Mutating a minibinder against a GIY-YIG domain-containing protein

The target was a GIY-YIG domain-containing protein from Bacteroidales.

Target sequence: MNDIIQRLKSDGFEGFIFVENLMQSRKMIPSYSGVYIILRLKDSEPEFLEQGTGGFFKKKEPRNPNVSIAELRDNWVPNEAIMYIGKATSLKKRLGSYLRFGEGKFATHWGGRYIWQLKDSRELLVCWKETDENPRVVEEEMIAQFKKEHGGKRPFANLKD

Starting binder: NALLELKLELDIKWAIKLGQNVIATATSKKKKIKKAELKKDIKAFIKGTEIVKRSAKAVKKSL

This is the structural model for those sequences.
């Protein structure tokens, strides 16, 4: 548990701020490009919401962001802290959009939306790493390593396509 | 339990940072937006202290 935080710190990750705290102020998130990770530190079974706290994607014809509990359970990766791996050209803008969506507001992206069907989503931990490298490449490498360690499975909220 | 203690630690660290933001804004010489920014920083800080109070009570209860 603390081991994953220390490993990520040694890999250059910073922040480690709970979602509920970031919802109060995002002033500390850098505007630079990078990657970010959403962590669940509890080892208890997840509780899924049929109607999560996520908002909507298209204002005029909004799509339902929620999926069935069965689909959430099928995607669950047991005994794993990493829930989502994301990338951004601006960490501040992307995490801001991500958190506003989680508050039920409009957003232009809903990647990682399964997070918001977790009952304990506000207790998830956020960290990030600034990078001069192409964030898409860094993200792909991180997801590839995760898949290698988990029999080809992606993190819980990292959807295919 | 170790998770409750970690949460308290991280909540406290975050609240300290929020307090530092209040101080930085309150001592800023940029008068034009200072009042609105200070209100925003204070609101965030107050909420941060409420979160710390909740996590501290949870640790105390678990002892």
């Amino acid at each position: 548990m603390n081991d994953i935080i220390q490993r990520l710190k040694s890999d250059g990750f910073e922040g480690f701020i709970f979602v509920e705290n970031l919802m109060q102020s995002r002033k500390m998130i850098p505007s630079y490009s990078g990657v970010y990770i959403i962590l669940r530190l509890k080892d208890s079974e997840p509780e899924f919401l049929e109607q999560g706290t996520g908002g909507f994607f298209k204002k005029k014809e909004p799509r339902n962001p929620n999926v069935s509990i069965a689909e959430l359970r099928d995607n669950w990766v047991p005994n794993e802290a990493i829930m989502y791996i994301g990338k951004a050209t601006s960490l501040k803008k992307r995490l801001g959009s991500y958190l506003r969506f989680g508050e039920g507001k409009f957003a232009t992206h809903w990647g990682g939306r399964y997070i918001w069907q977790l009952k304990d989503s506000r207790e998830l931990l956020v960290c990030w790493k600034e990078t001069d490298e192409n964030p898409r490449v860094v993200e792909e490498e991180m997801i590839a390593q995760f898949k290698k360690e988990h029999g080809g499975k992606r993190p819980f909220a990292n959807l295919k396509d | 339990n170790a998770l409750l203690e970690l949460k308290l630690e991280l909540d406290i660290k975050w609240a300290i940072k929020l307090g530092q933001n209040v101080i930085a804004t309150a001592t800023s010489k940029k008068k034009k937006i200072k009042k609105a920014e200070l209100k925003k920083d204070i609101k965030a800080f107050i909420k941060g202290t409420e979160i710390v109070k909740r996590s501290a009570k949870a640790v105390k209860k678990s002892l």

All structures and binding effects described here were computed, not measured.

Trial 1 changed D to R at position 41 of the starting binder, the initial template, and predicted affinity decreased sharply. D41 had formed a salt bridge with target K27, whereas the mutant could not be placed reliably on the target. Putting a positive charge opposite the lysine probably turned attraction into repulsion.

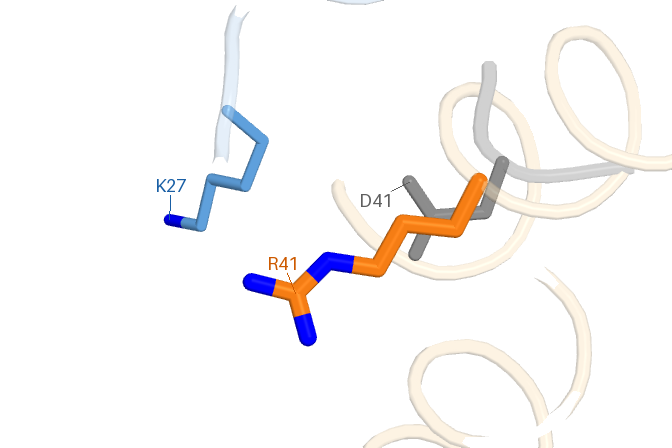
D to R at position 41 beside target K27, with the old side chain gray, the new one orange and target residues blue. Dashes in these pictures mark polar contacts in a single prediction; only those that persist from model to model count as bonds in the text.

Trial 2 combined A to S at position 24, I to V at position 51 and K to E at position 57, and predicted affinity increased. I51 had rested against target E20 and N21, while the smaller valine only grazed that asparagine. Positions 24 and 57 made no lasting contact. Binder D11 was relieved of a like-charge encounter with target E20, but binder R54 lost its salt bridge there, so the contacts gave no clear explanation. This design became the template.

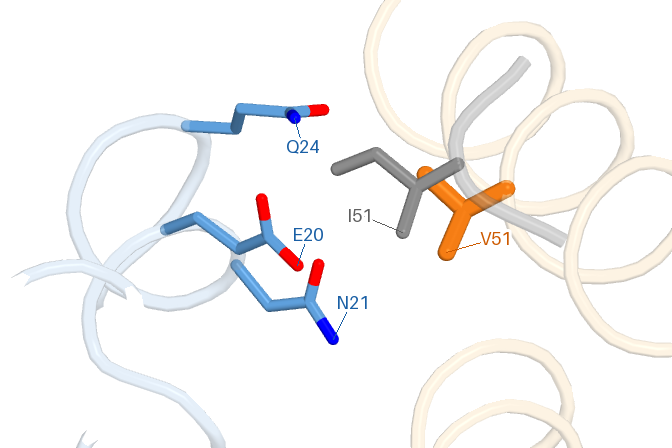
I to V at position 51, with target E20, N21 and Q24.

In trial 3, L to F at position 6 was predicted to impair binding severely. The leucine had lain against target I5, and the ring reached target N2 and L41 as well. Added contact did not mean a better fit, perhaps because the site could not comfortably hold a rigid, bulky ring.

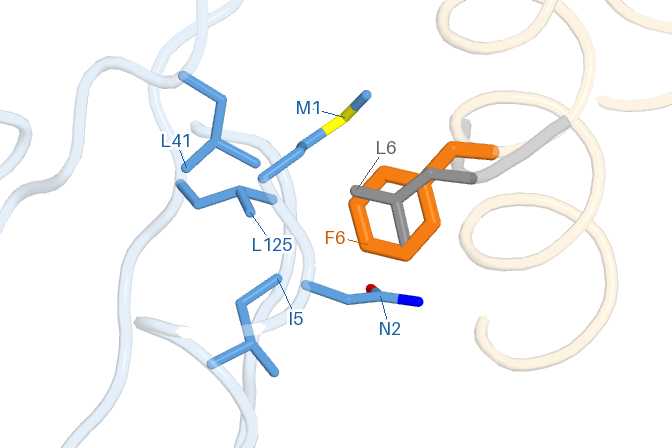
L to F at position 6, with target M1, N2, I5, L41 and L125.

Trial 4 made K to R at position 13, L to R at position 18 and K to Q at position 47. Predicted affinity decreased greatly, and no dependable bound structure emerged. K13 had sat near the similarly charged target K9, L18 had brushed target S25 and M28, and K47 had skimmed target Q24. An arginine may have been unwelcome beside the hydrophobic methionine, but no mutation was tested separately.

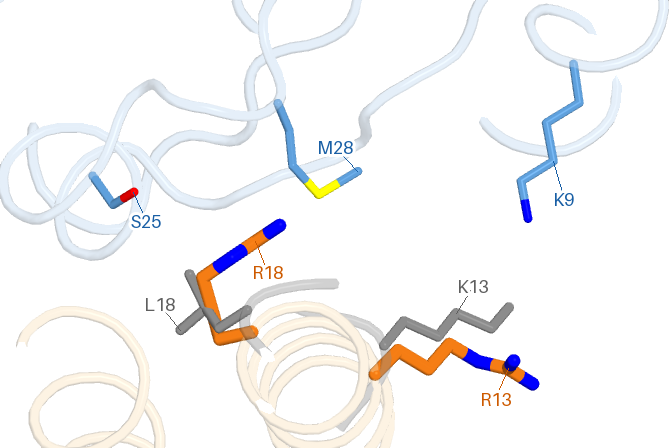
L to R at position 18 and K to R at position 13, with target K9, S25 and M28.

Trial 5, L to Q at position 63, was predicted to improve binding. Neither residue at the binder's C-terminal tip kept any contact with the target, so the interface did not explain the gain. Q63 joined the template.

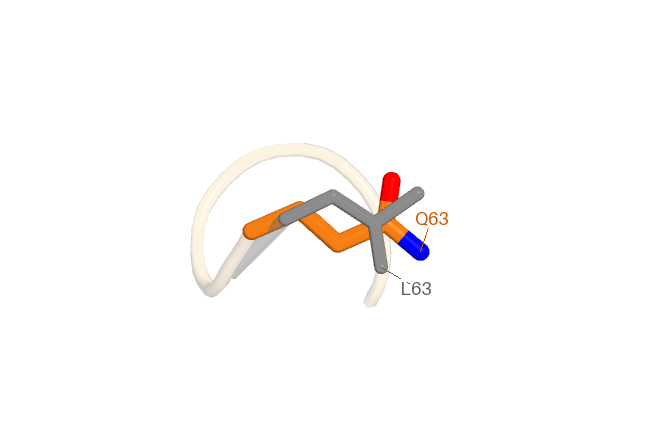
L to Q at position 63, with no target residue near enough to draw.

With W to F at position 14 in trial 6, predicted affinity was essentially unchanged. From the first helix, the tryptophan had leaned on target I17, N21, Q24 and M28, and phenylalanine kept all but Q24. The smaller ring apparently covered this partly hydrophobic patch well enough. The template retained W14.

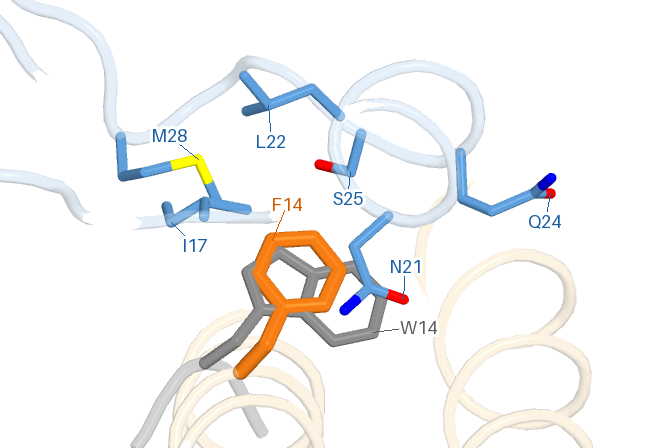
W to F at position 14, with target I17, N21, L22, Q24, S25 and M28.

Trial 7 changed D to E at position 41, which decreased predicted affinity. Both acids lay against target K27 and formed a salt bridge with it, so the contacts did not distinguish them. Glutamate's longer, more flexible side chain may have suited the spacing less well.

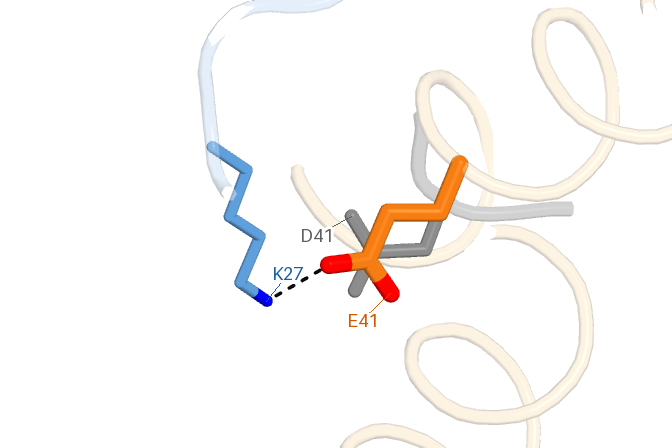
D to E at position 41, with target K27.

In trial 8, K to F at position 7 brought a large decrease in predicted affinity. The lysine had both lain along target F18 and paired its charge with target E20. Phenylalanine still met F18 but could form no salt bridge, and it reached target L41 while binder L3 lost that contact. The missing charge and the crowding of a neighbor were both plausible costs.

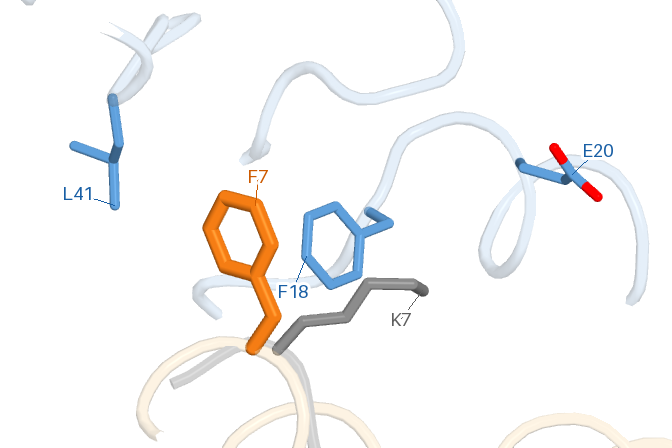
K to F at position 7, with target F18, E20 and L41.

Trial 9 brought together W to F at position 14, T to K at position 27 and K to L at position 60, leaving predicted affinity about level. F14 held on to target I17, N21 and M28 and traded Q24 for S25, while binder positions 27 and 60 stayed out of regular contact. Phenylalanine again seemed an adequate substitute, and the template did not change.

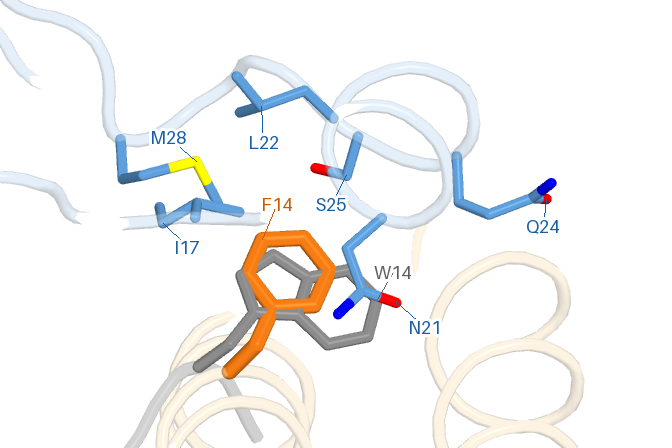
W to F at position 14, shown among target I17, N21, L22, Q24, S25 and M28.

L to N at position 10, in trial 10, was predicted to impair binding greatly. L10 had nestled against F18 and L125 on the target's strands, and the mutant had no trustworthy binding arrangement. Asparagine is close to leucine in size, but its polar amide was probably costly to bury against hydrophobic side chains.

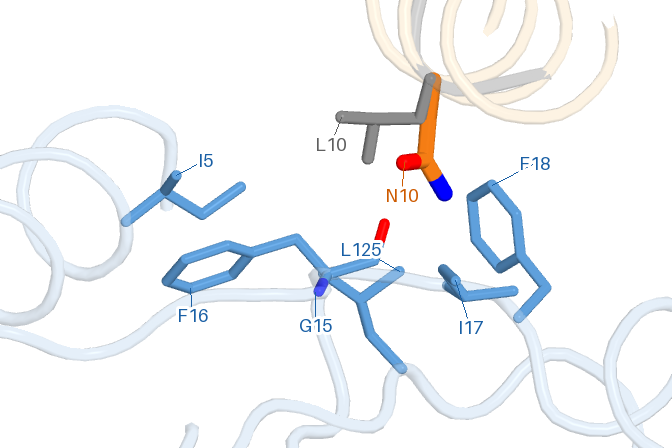
L to N at position 10, overlaid on the template's bound structure, with target I5, G15, F16, I17, F18 and L125.

Trial 11 tested L to I at position 10, and predicted affinity decreased steeply. Isoleucine still touched target F18 and L125, but the salt bridge from binder K7 to target E20 disappeared. Branching nearer the backbone may have shifted how the helix sat. Together with trial 10, this suggested that the site needed leucine's shape as well as its hydrophobicity.

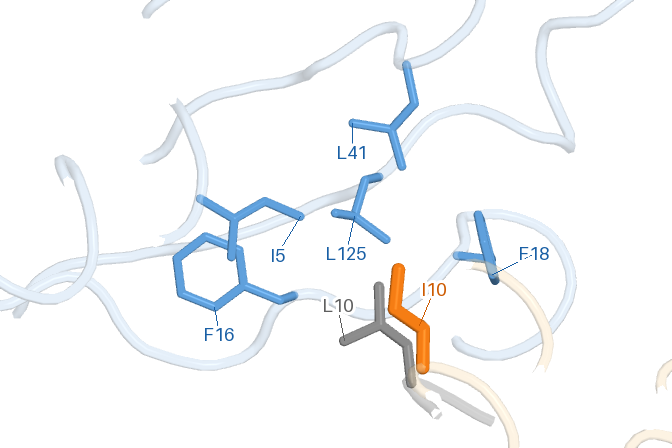
L to I at position 10, with target I5, F16, F18, L41 and L125.

Trial 12 introduced N to W at position 21, E to Q at position 37 and V to H at position 51, a set predicted to impair binding strongly. W21 extended its position's contact from target K27 to M28, and H51, replacing a glancing valine, met target E20 and hydrogen-bonded to target N21. However, target K27 lost its salt bridge to binder E37 and its hydrogen bond to binder T25. Those losses may have outweighed the additions.

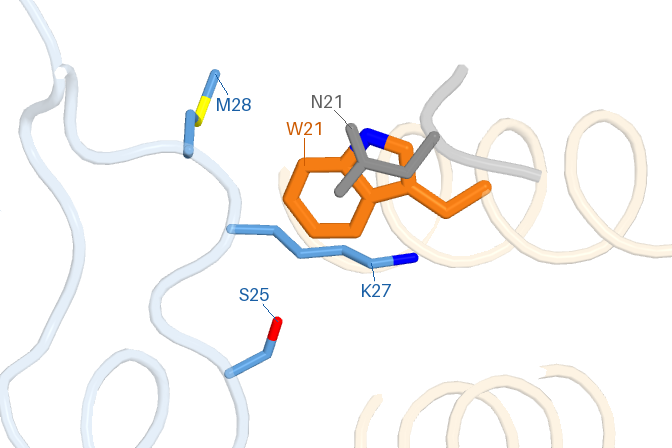
N to W at binder position 21, with target S25, K27 and M28.

Trial 13 made L to F at position 3, W to F at position 14 and K to E at position 53. Predicted affinity increased. Where L3 had touched target L41 and K42, F3 also reached M1, F18 and E123. F14 kept target I17, N21 and M28, and position 53 had no lasting partner. On the binder's second helix, K47 settled against target Q24, V51 met target E20, and R54 regained its salt bridge to that glutamate. Since F14 alone had been neutral, the wider reach of F3 was a plausible, unproven cause. All three mutations entered the template.

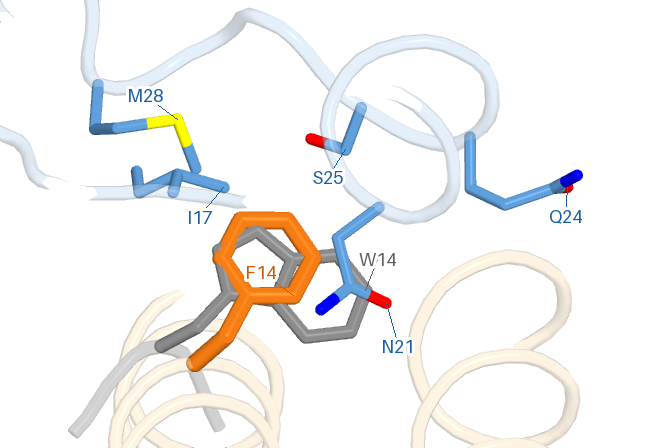
W to F at position 14, with target I17, N21, Q24, S25 and M28.

In trial 14, A to Y at position 2, N to S at position 21 and E to P at position 37 decreased predicted affinity. Y2 found target N2, and S21 stayed against target K27. That lysine, though, lost its bonds to binder E37 and T25, and binder F14 slipped off target M28. Proline removed a charge and may also have distorted the second helix, although its effect was not isolated.

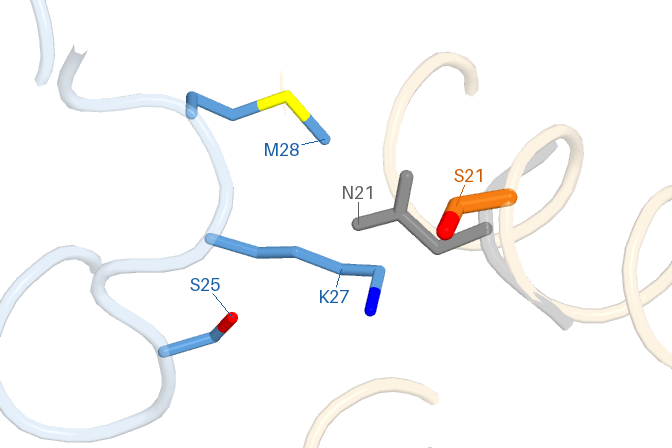
N to S at binder position 21, with target S25, K27 and M28.

Trial 15 combined N to K at position 21, D to N at position 41 and K to E at position 47, and was predicted to impair binding. Target K27 lost its salt bridge with binder D41 and its hydrogen bond with binder T25, and now lay against another lysine. E47 only skimmed target Q24, on which K47 had rested. Less negative surroundings for K27 offered a likely explanation.

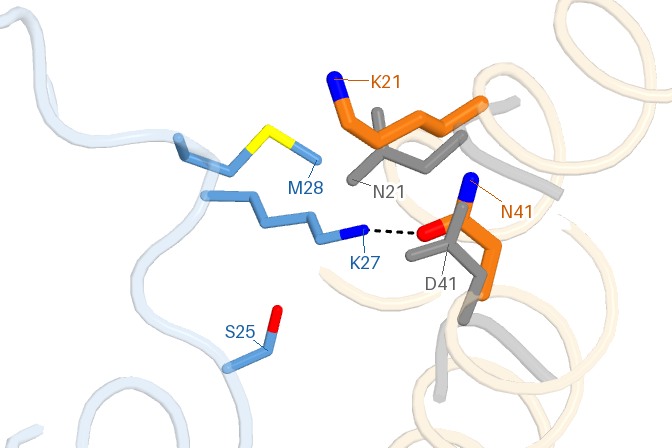
N to K at position 21 and D to N at position 41, with target S25, K27 and M28.

After F to L at position 14 in trial 16, predicted affinity decreased. Leucine kept target I17 and N21 but fell short of M28, and binder T25 lost its hydrogen bond to target K27. Since tryptophan and phenylalanine had performed alike, spanning this patch seemed to take an aromatic ring.

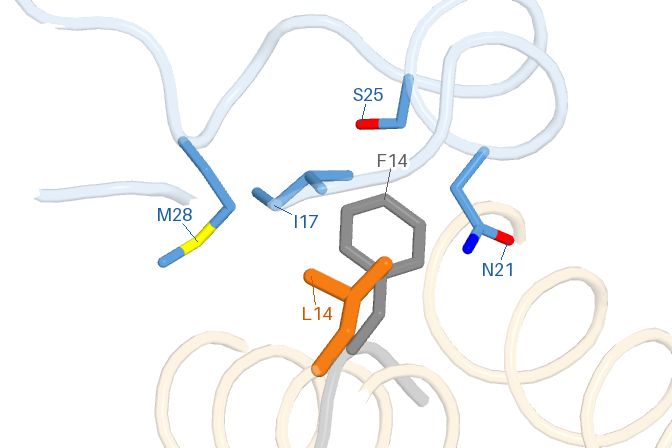
F to L at position 14, with target I17, N21, S25 and M28.

Trial 17 changed T to N at position 25, K to Q at position 47 and V to R at position 51, which together were predicted to impair binding. Q47 hydrogen-bonded to target Q24, and R51 formed a salt bridge with target E20 and a hydrogen bond with target N21. Meanwhile, binder R54 lost its own bridge to E20, and N25 lacked threonine's hydrogen bond to target K27. The new polar bonds apparently did not repay the lost ones.

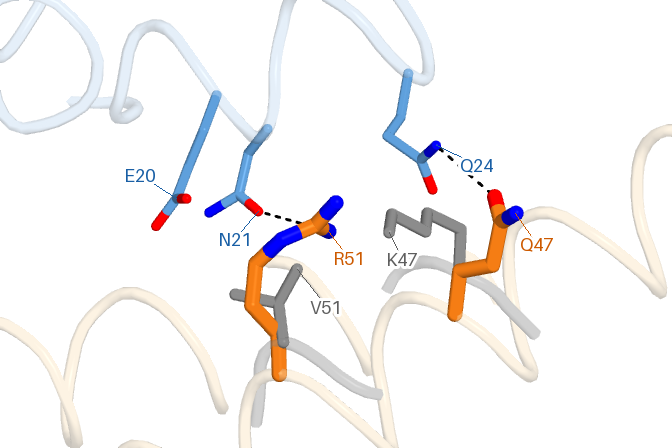
V to R at position 51 and K to Q at position 47, with target E20, N21 and Q24.

Trial 18 made F to L at position 3, K to I at position 7 and K to H at position 47, and predicted affinity decreased sharply. The broad footprint of F3 shrank to a light touch on target L41 and K42. I7 still met target F18, and H47 still met target Q24, but target E20 lost its salt bridges to binder K7 and R54. Both the weaker packing and the lost charge pairing probably contributed.

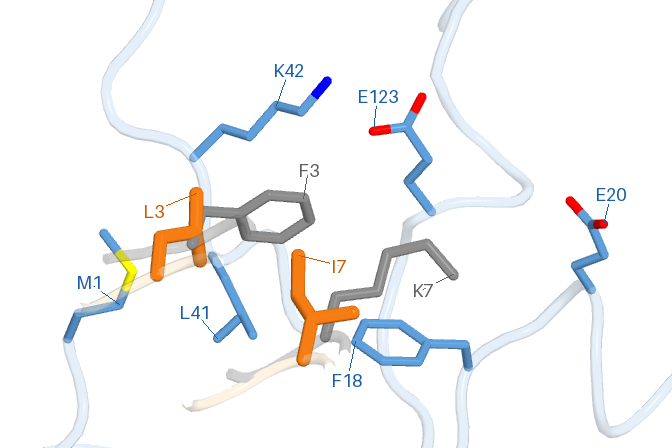
F to L at position 3 and K to I at position 7, with target M1, F18, E20, L41, K42 and E123.

In trial 19, F to N at position 3, E to Y at position 37 and V to Y at position 51 were predicted to impair binding severely. N3 only grazed target M1 and L41, Y37 gave up the salt bridge to target K27, and Y51 touched target E20 as valine had. The losses at positions 3 and 37 were the likelier causes, though their shares could not be separated.

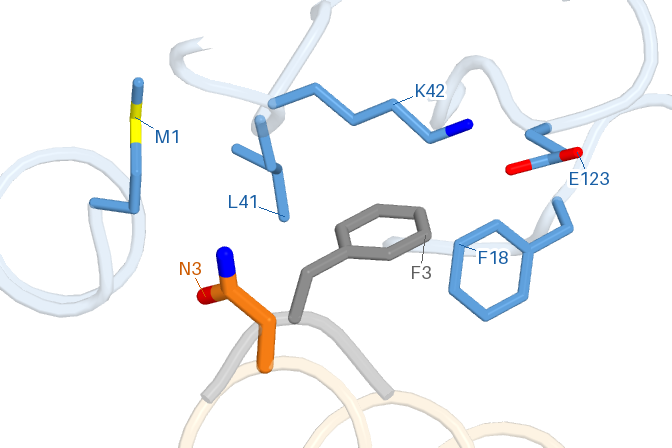
F to N at position 3, with target M1, F18, L41, K42 and E123.

The best design was the template from trial 13, whose predicted affinity had increased greatly over the start. It carried F3, F14, S24, V51, E53, E57 and Q63.

Final binder: NAFLELKLELDIKFAIKLGQNVISTATSKKKKIKKAELKKDIKAFIKGTEVVERSAEAVKKSQ

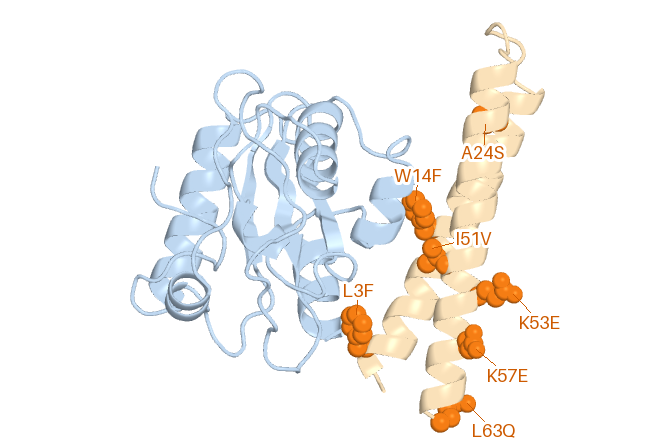
The final complex, with the target pale blue, the binder pale orange and side chains that differ from the start as orange spheres.

Against this target, the predictions favored a closely fitted hydrophobic face on the binder's first helix. That meant phenylalanine at position 3 near target L41, leucine at 6 against target I5, leucine at 10 against target F18 and L125, and phenylalanine or tryptophan at 14 across target I17, N21 and M28. They disfavored phenylalanine at 6, asparagine or isoleucine at 10, and leucine at 14.

Around that face, the predictions favored complementary charges and hydrogen bonds: binder K7 and R54 for target E20, and binder D41, E37 and T25 for target K27. Aspartate did better than glutamate at 41, and every design that removed the charge at 7, 37 or 41 fared worse. Support for F3, T25, E37 and a small side chain at 51 came only from combined mutations, and R54 was never varied. Bulkier residues that added contacts while displacing existing salt bridges were consistently predicted to impair binding.